Mutating a minibinder against a winged helix protein

The target is a winged helix-turn-helix domain-containing protein from Bacillales.

Target sequence: MACMTDTGHLSESAKKLLKSIEKDNLTAQEISKKVGLPLFKVRSSLREMEELDLVVKDGDKFKMAPRAKEYFG

Starting binder: SDEAVEALIRLIAKRYGLSEEEARRDMIITYMINFRDPDENDEEEMERLVSLLRIILESFSEEERAQLFSEEEIRREALYMLYYFLRNA

All structures and binding effects described here are predicted by computer, and none has been measured.

Problem: What do the binder mutations Tyr16Phe and Tyr31Phe do to the parent, the best design so far? Tyr16 touches target Phe40, Lys41 and Ser44; Tyr31 has no steady contact.

Solution: The pair is predicted to be harmless, but without a gain the parent stays. Phe16 keeps target Phe40 and Ser44 while losing Lys41, suggesting that neither hydroxyl is essential.

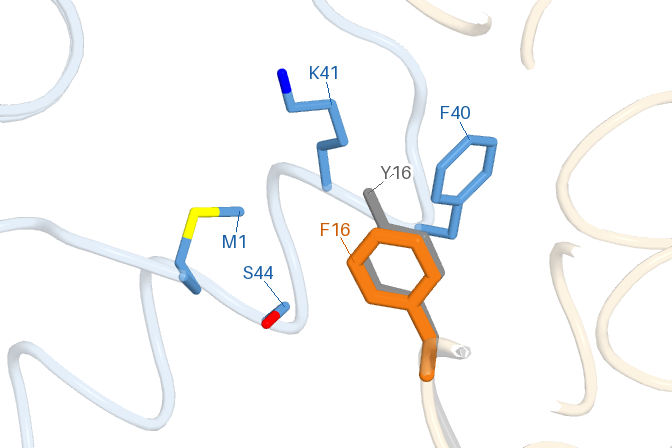
Tyr16Phe near target Phe40, Lys41 and Ser44, with the old side chain gray, the new orange and the target blue. Each close-up shows one of several predicted models, with close polar atoms joined by dashes; the description keeps to bonds found in a majority of the models.

Problem: What if Tyr16Phe comes with Arg15Lys, Met32Glu and Arg76Lys? Of the old residues, only Tyr16 steadily touches the target.

Solution: The modelled interaction is about unchanged, and the parent is retained. Phe16 meets the same target residues as tyrosine, probably because the ring makes those contacts. The other positions stay off the interface.

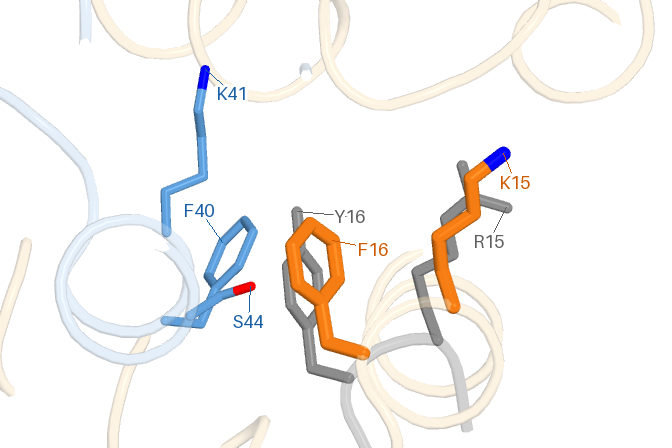
Tyr16Phe and Arg15Lys with target Phe40, Lys41 and Ser44.

Problem: How do Ile12Arg, Met27Phe, Ile33Ala and Asn34Gln fare? Ile12 and Met27 rest against target Phe40, Ile33 meets target Ser32 and Lys33, and Asn34 grazes that lysine.

Solution: This variant is expected to be a much weaker binder, with no reliable placement on the target. Putting charge beside target Phe40 or trimming binder Ile33 could be responsible, but neither is tested alone.

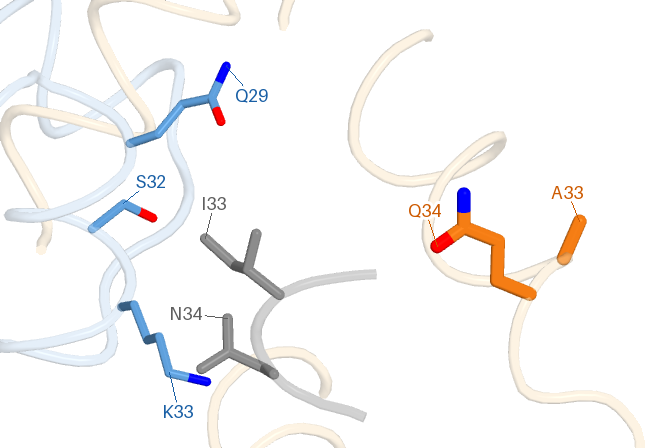
Ile33Ala and Asn34Gln, overlaid on the parent's pose, near target Gln29, Ser32 and Lys33.

Problem: What about Ile12Val, Leu18Phe, Ile29Leu and Thr30Val? Ile12 contacts target Phe40, which Leu18 brushes. Ile29 touches target Gln29 and Leu39, while Thr30 lies against target Pro38 and hydrogen-bonds to the Leu39 backbone.

Solution: The set is predicted to be very harmful, leaving the binding position uncertain. Valine lacks threonine's hydroxyl, so a lost hydrogen bond is one possible cause.

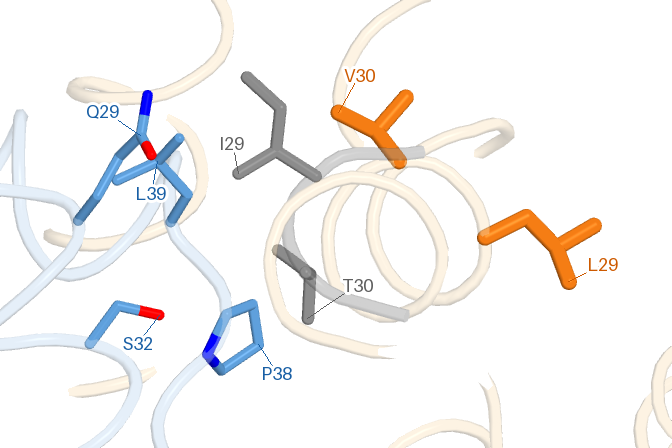
Ile29Leu and Thr30Val, overlaid on the parent's pose, near target Gln29, Pro38 and Leu39.

Problem: What follows from Leu18Met and Leu52Tyr? Leu18 skims target Phe40, and Leu52 sits against target Pro38.

Solution: The modelled interaction gets much weaker. Met18 gains firmer contact with target Phe40, but Tyr52 meets target Gly36 instead of Pro38. The larger ring may not fit the space beside the proline.

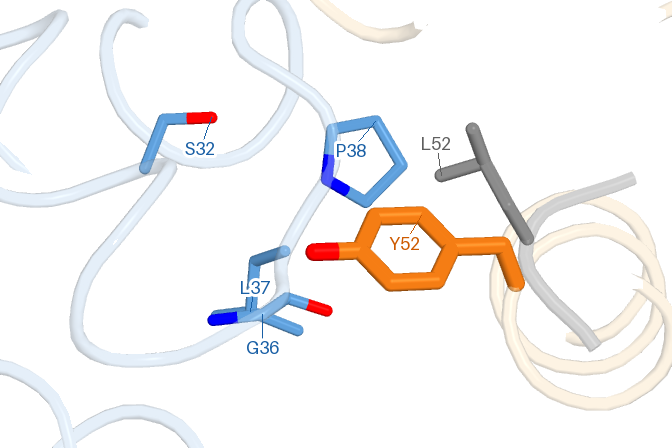
Leu52Tyr beside target Gly36, Leu37 and Pro38.

Problem: How does the binder respond to Ile12Glu and Asp26Glu? Ile12 touches target Phe40; Asp26 contacts target Leu39 and Phe40 and forms a salt bridge with Arg43.

Solution: These mutations are expected to hurt badly, and no dependable complex emerges. Glu12 may bring charge into a hydrophobic patch, while Glu26 may be too long for the original salt bridge geometry.

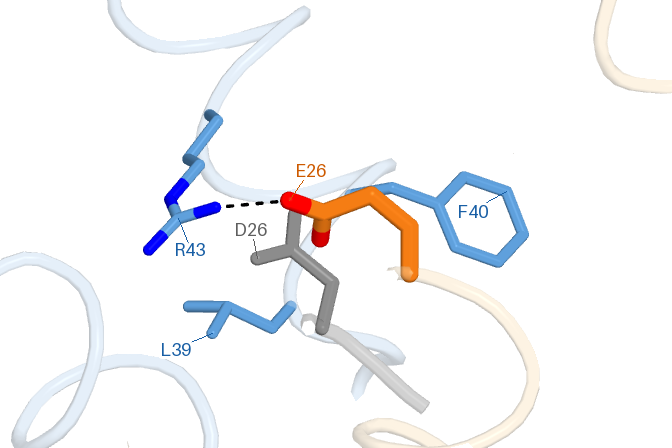
Asp26Glu with target Leu39, Phe40 and Arg43.

Problem: What happens with Ile12Asn, Tyr16Phe, Ile29Phe and Ile33Thr? Ile12 and Tyr16 flank target Phe40, Ile29 meets target Gln29 and Leu39, and Ile33 meets target Ser32 and Lys33.

Solution: A far weaker binder is expected, and its placement is unresolved. Since Phe16 is tolerated in earlier trials, replacing the isoleucines with polar or bulky residues is the likelier cause.

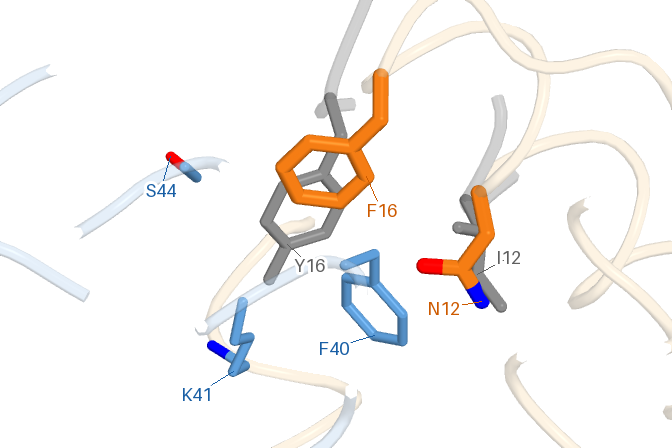
Tyr16Phe and Ile12Asn near target Phe40, Lys41 and Ser44.

Problem: What is the effect of Asp26Tyr and Ser59Gln? Asp26 pairs with target Arg43, and Ser59 only grazes target Lys41.

Solution: Together they are predicted to be very harmful, giving no trustworthy binding arrangement. Tyrosine cannot form the salt bridge and needs more room, which plausibly explains the loss.

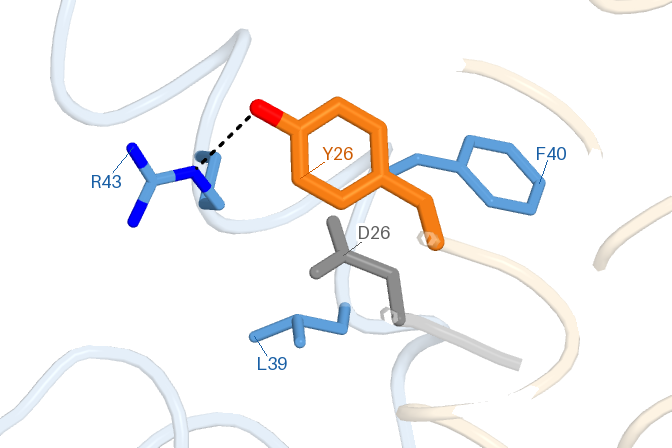
Asp26Tyr beside target Leu39, Phe40 and Arg43.

Problem: How do Thr30Val and Ile33Val perform? Thr30 hydrogen-bonds to the target's Leu39 backbone, and Ile33 rests on target Ser32 and Lys33.

Solution: The pair is expected to hurt greatly, and the binder cannot be placed with confidence. Valine matches threonine's shape but could leave the target's backbone without a polar partner; shortening binder Ile33 may also contribute.

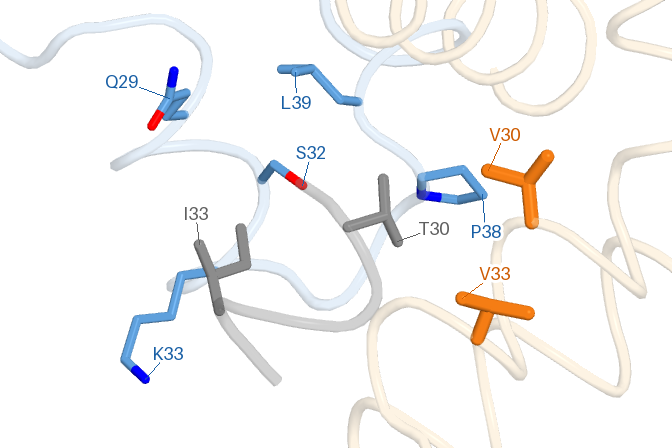
Ile33Val and Thr30Val, overlaid on the parent's pose, near target Ser32, Lys33, Pro38 and Leu39.

Problem: What does Asn34Gln do alone? Asn34 makes just glancing contact with target Lys33.

Solution: The modelled interaction gets stronger, and this variant becomes the parent. Gln34 hydrogen-bonds to target Ser32 and to the backbones of Ser32 and Leu37, and touches Lys33 and Gly36. One extra methylene apparently brings the amide within reach, outweighing lost backbone hydrogen bonds at binder Ile33 and Ile55.

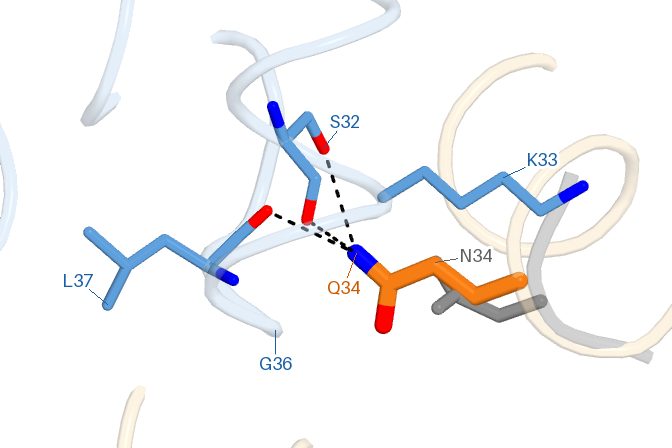
Asn34Gln among target Ser32, Lys33, Gly36 and Leu37.

Problem: What comes of Tyr16Met? In this parent, Tyr16 contacts target Met1, Phe40 and Ser44.

Solution: The mutant is expected to be a weaker binder. Met16 retains only target Phe40, and binder Asp26 loses a hydrogen bond to that residue's backbone. A flexible chain probably covers this surface less well than a broad aromatic ring.

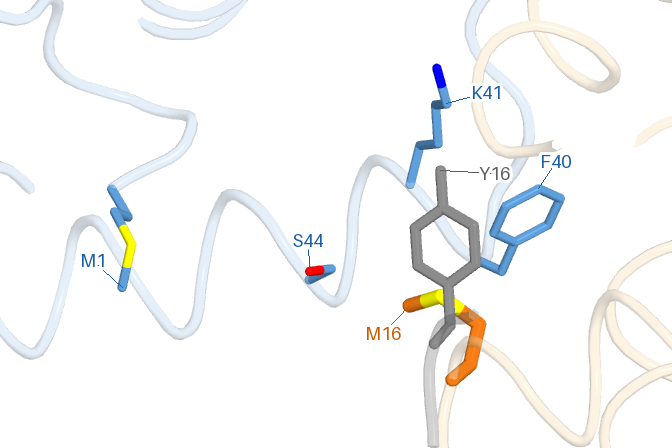
Tyr16Met with target Met1, Phe40, Lys41 and Ser44.

Problem: What do Ala7Lys and Pro38Phe do? Neither binder residue, one in the first helix and one in a loop, steadily contacts the target.

Solution: The pair is predicted to be helpful and is carried forward. The new side chains also stay off the interface, so contacts do not explain the gain.

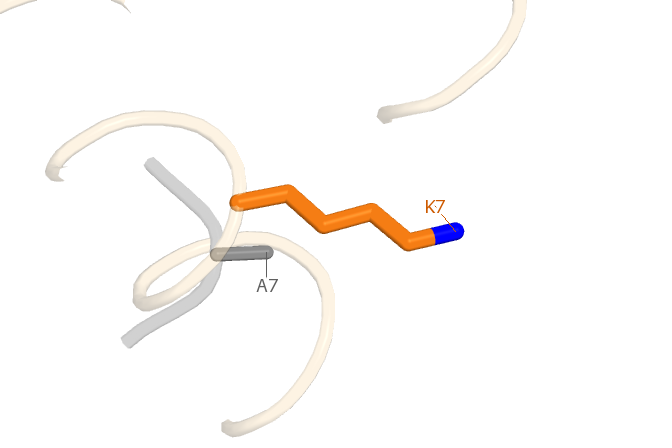
Ala7Lys, with no target residue close enough to draw.

Problem: How do Tyr16His, Ile29Val, Ile33Val and Gln34Met fare? Tyr16 touches target Phe40 and Ser44, Ile29 target Gln29 and Leu39, and Ile33 target Gln29 and Lys33. Gln34 hydrogen-bonds to target Ser32 and Leu37.

Solution: The modelled interaction gets far weaker. Val29 keeps its partners, but His16 loses target Ser44, Val33 loses target Gln29, and Met34 touches only target Gly36. Losing the amide's hydrogen bonds probably compounds the reduced packing.

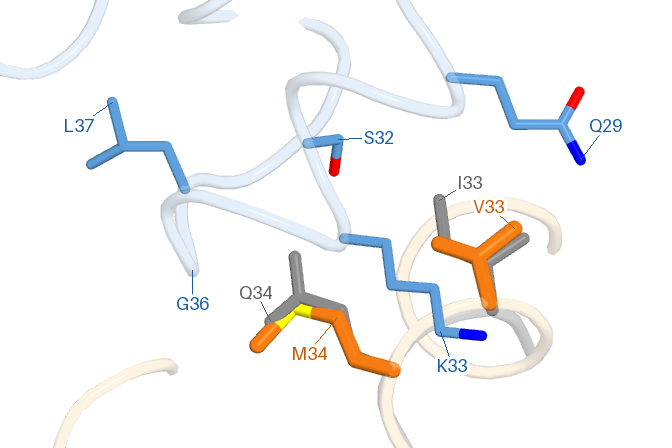
Gln34Met and Ile33Val near target Gln29, Ser32, Lys33, Gly36 and Leu37.

Problem: What about Asp26Ser with Leu52Tyr? Asp26 bonds to target Arg43 and the Phe40 backbone, and Leu52 contacts target Pro38.

Solution: They are expected to hurt severely, with no credible docked structure. Serine gives up the negative charge and tyrosine may crowd the target's loop, so either could be responsible.

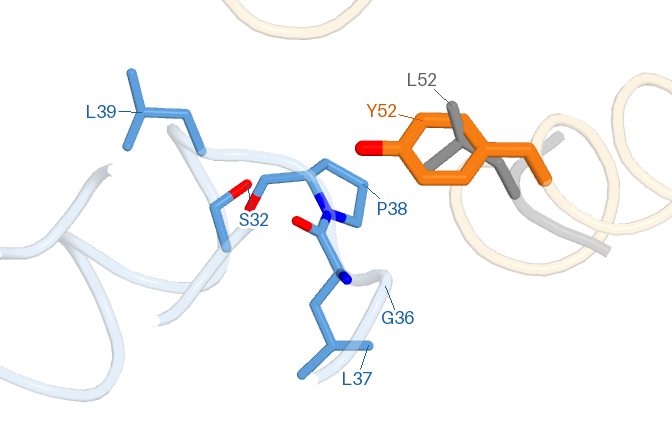
Leu52Tyr near target Gly36, Leu37 and Pro38.

Problem: What results from Arg15Lys, Tyr16Phe, Ser59Gln and Glu77Arg? Tyr16 touches target Phe40 and Ser44; the others have no steady contact in this parent.

Solution: This variant is expected to be a stronger binder and becomes the parent. Phe16 keeps its partners and Gln59 reaches target Phe40 and Lys41, although binder Glu58 loses its salt bridge to that lysine. Glutamine's longer reach is a plausible cause, but no variant isolates it.

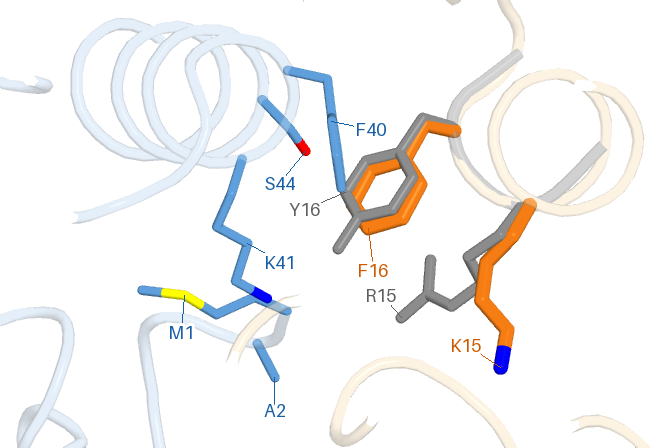
Tyr16Phe and Arg15Lys near target Met1, Phe40, Lys41 and Ser44.

Problem: What do Ile12Glu, Ile55Asn, Ile56Met and Gln59Lys do? Ile12, Ile56 and Gln59 surround target Phe40. Ile55 and Ile56 cover target Pro38, and Ile55 also touches target Leu37.

Solution: The combination is predicted to be very harmful. Glu12 stays against target Phe40, but Met56 and Lys59 leave it. Asn55 gains a hydrogen bond to the target's Gly36 backbone while losing Pro38. The new polar contact apparently cannot replace the hydrophobic cover.

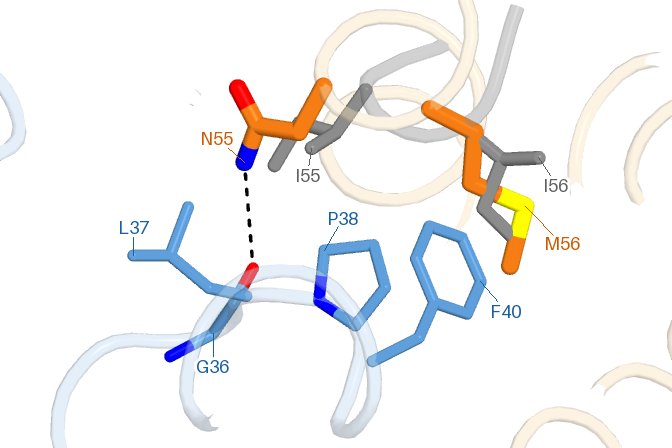
Ile55Asn and Ile56Met with target Gly36, Leu37, Pro38 and Phe40.

Problem: How about Ile12Phe and Thr30Leu? Ile12 meets target Phe40, and Thr30 touches target Pro38 and bonds to the Leu39 backbone.

Solution: The modelled interaction gets much weaker, and the binder sits differently. Both new residues touch target Phe40 and Leu30 keeps target Pro38, but the hydrogen bond disappears. That loss, or the added bulk, may drive the shift.

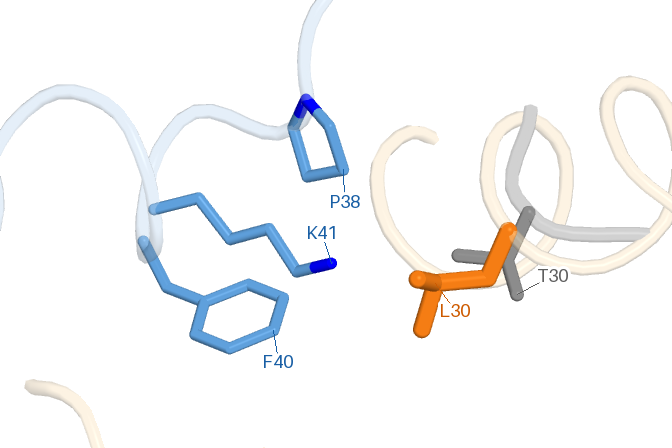
Thr30Leu near target Pro38, Phe40 and Lys41, with the parent overlaid on the new pose.

Problem: What happens with Ile12Tyr and Gln34Arg? Ile12 lies against target Phe40, and Gln34 hydrogen-bonds to target Ser32 and Leu37.

Solution: A much weaker binder is expected, with no convincing position on the target. Arginine's side chain cannot accept hydrogen bonds as an amide does, and it brings positive charge near target Lys33. Tyr12 may also be too large.

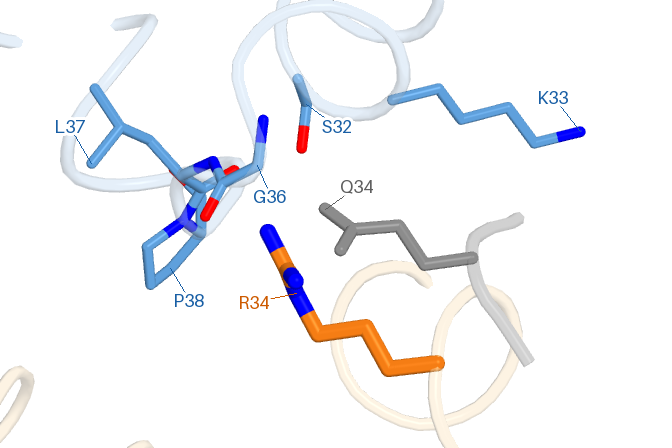
Gln34Arg among target Ser32, Lys33, Gly36 and Leu37.

Problem: What does Thr30Ala do alone? Thr30 contacts target Pro38 and hydrogen-bonds to the Leu39 backbone.

Solution: It is expected to hurt greatly. Ala30 still touches target Pro38 but loses the hydrogen bond. The valine and leucine variants also lack the hydroxyl and fare poorly, suggesting that this group matters.

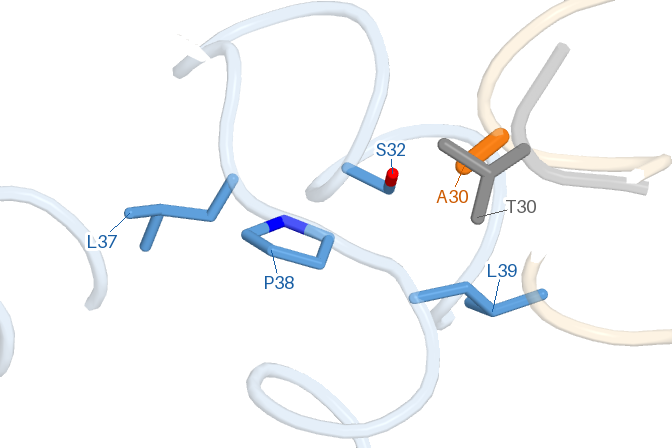
Thr30Ala beside target Pro38 and Leu39.

The best design overall carries Ala7Lys, Arg15Lys, Tyr16Phe, Asn34Gln, Pro38Phe, Ser59Gln and Glu77Arg. It is expected to be a far stronger binder than the starting design, and its interface is predicted with confidence.

Final binder: SDEAVEKLIRLIAKKFGLSEEEARRDMIITYMIQFRDFDENDEEEMERLVSLLRIILEQFSEEERAQLFSEEEIRRRALYMLYYFLRNA

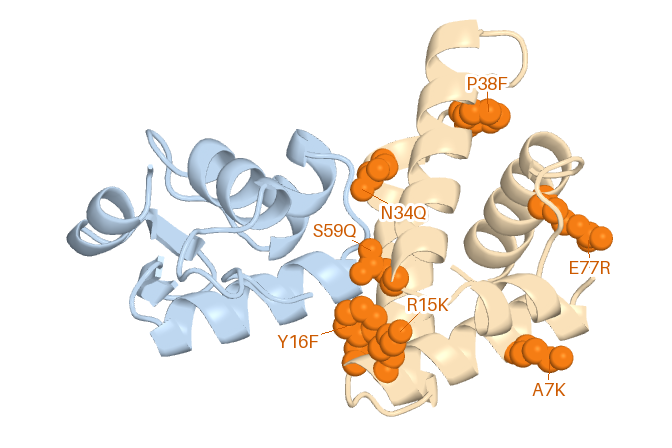
The final complex, with the target pale blue, the binder pale orange and mutated side chains as orange spheres.

The predictions favor hydrophobic cover for target Pro38, Leu39 and Phe40, supplied by binder Ile12, Met27, Ile29, Leu52, Ile55 and Ile56, with phenylalanine or tyrosine at position 16 and Ile33 beside target Gln29. They also favor well-placed polar groups on the binder: Thr30 for the target's Leu39 backbone, Gln34 for its Ser32 and Leu37, and Asp26 for its Arg43. Binder Gln59 may usefully extend the interface toward target Phe40 and Lys41.

The predictions argue against removing the hydroxyl at binder position 30, replacing Asp26 or Gln34, adding charge or bulk at 12, or putting tyrosine at 52. The evidence is firmest for positions 16, 30 and 34, the only ones mutated singly.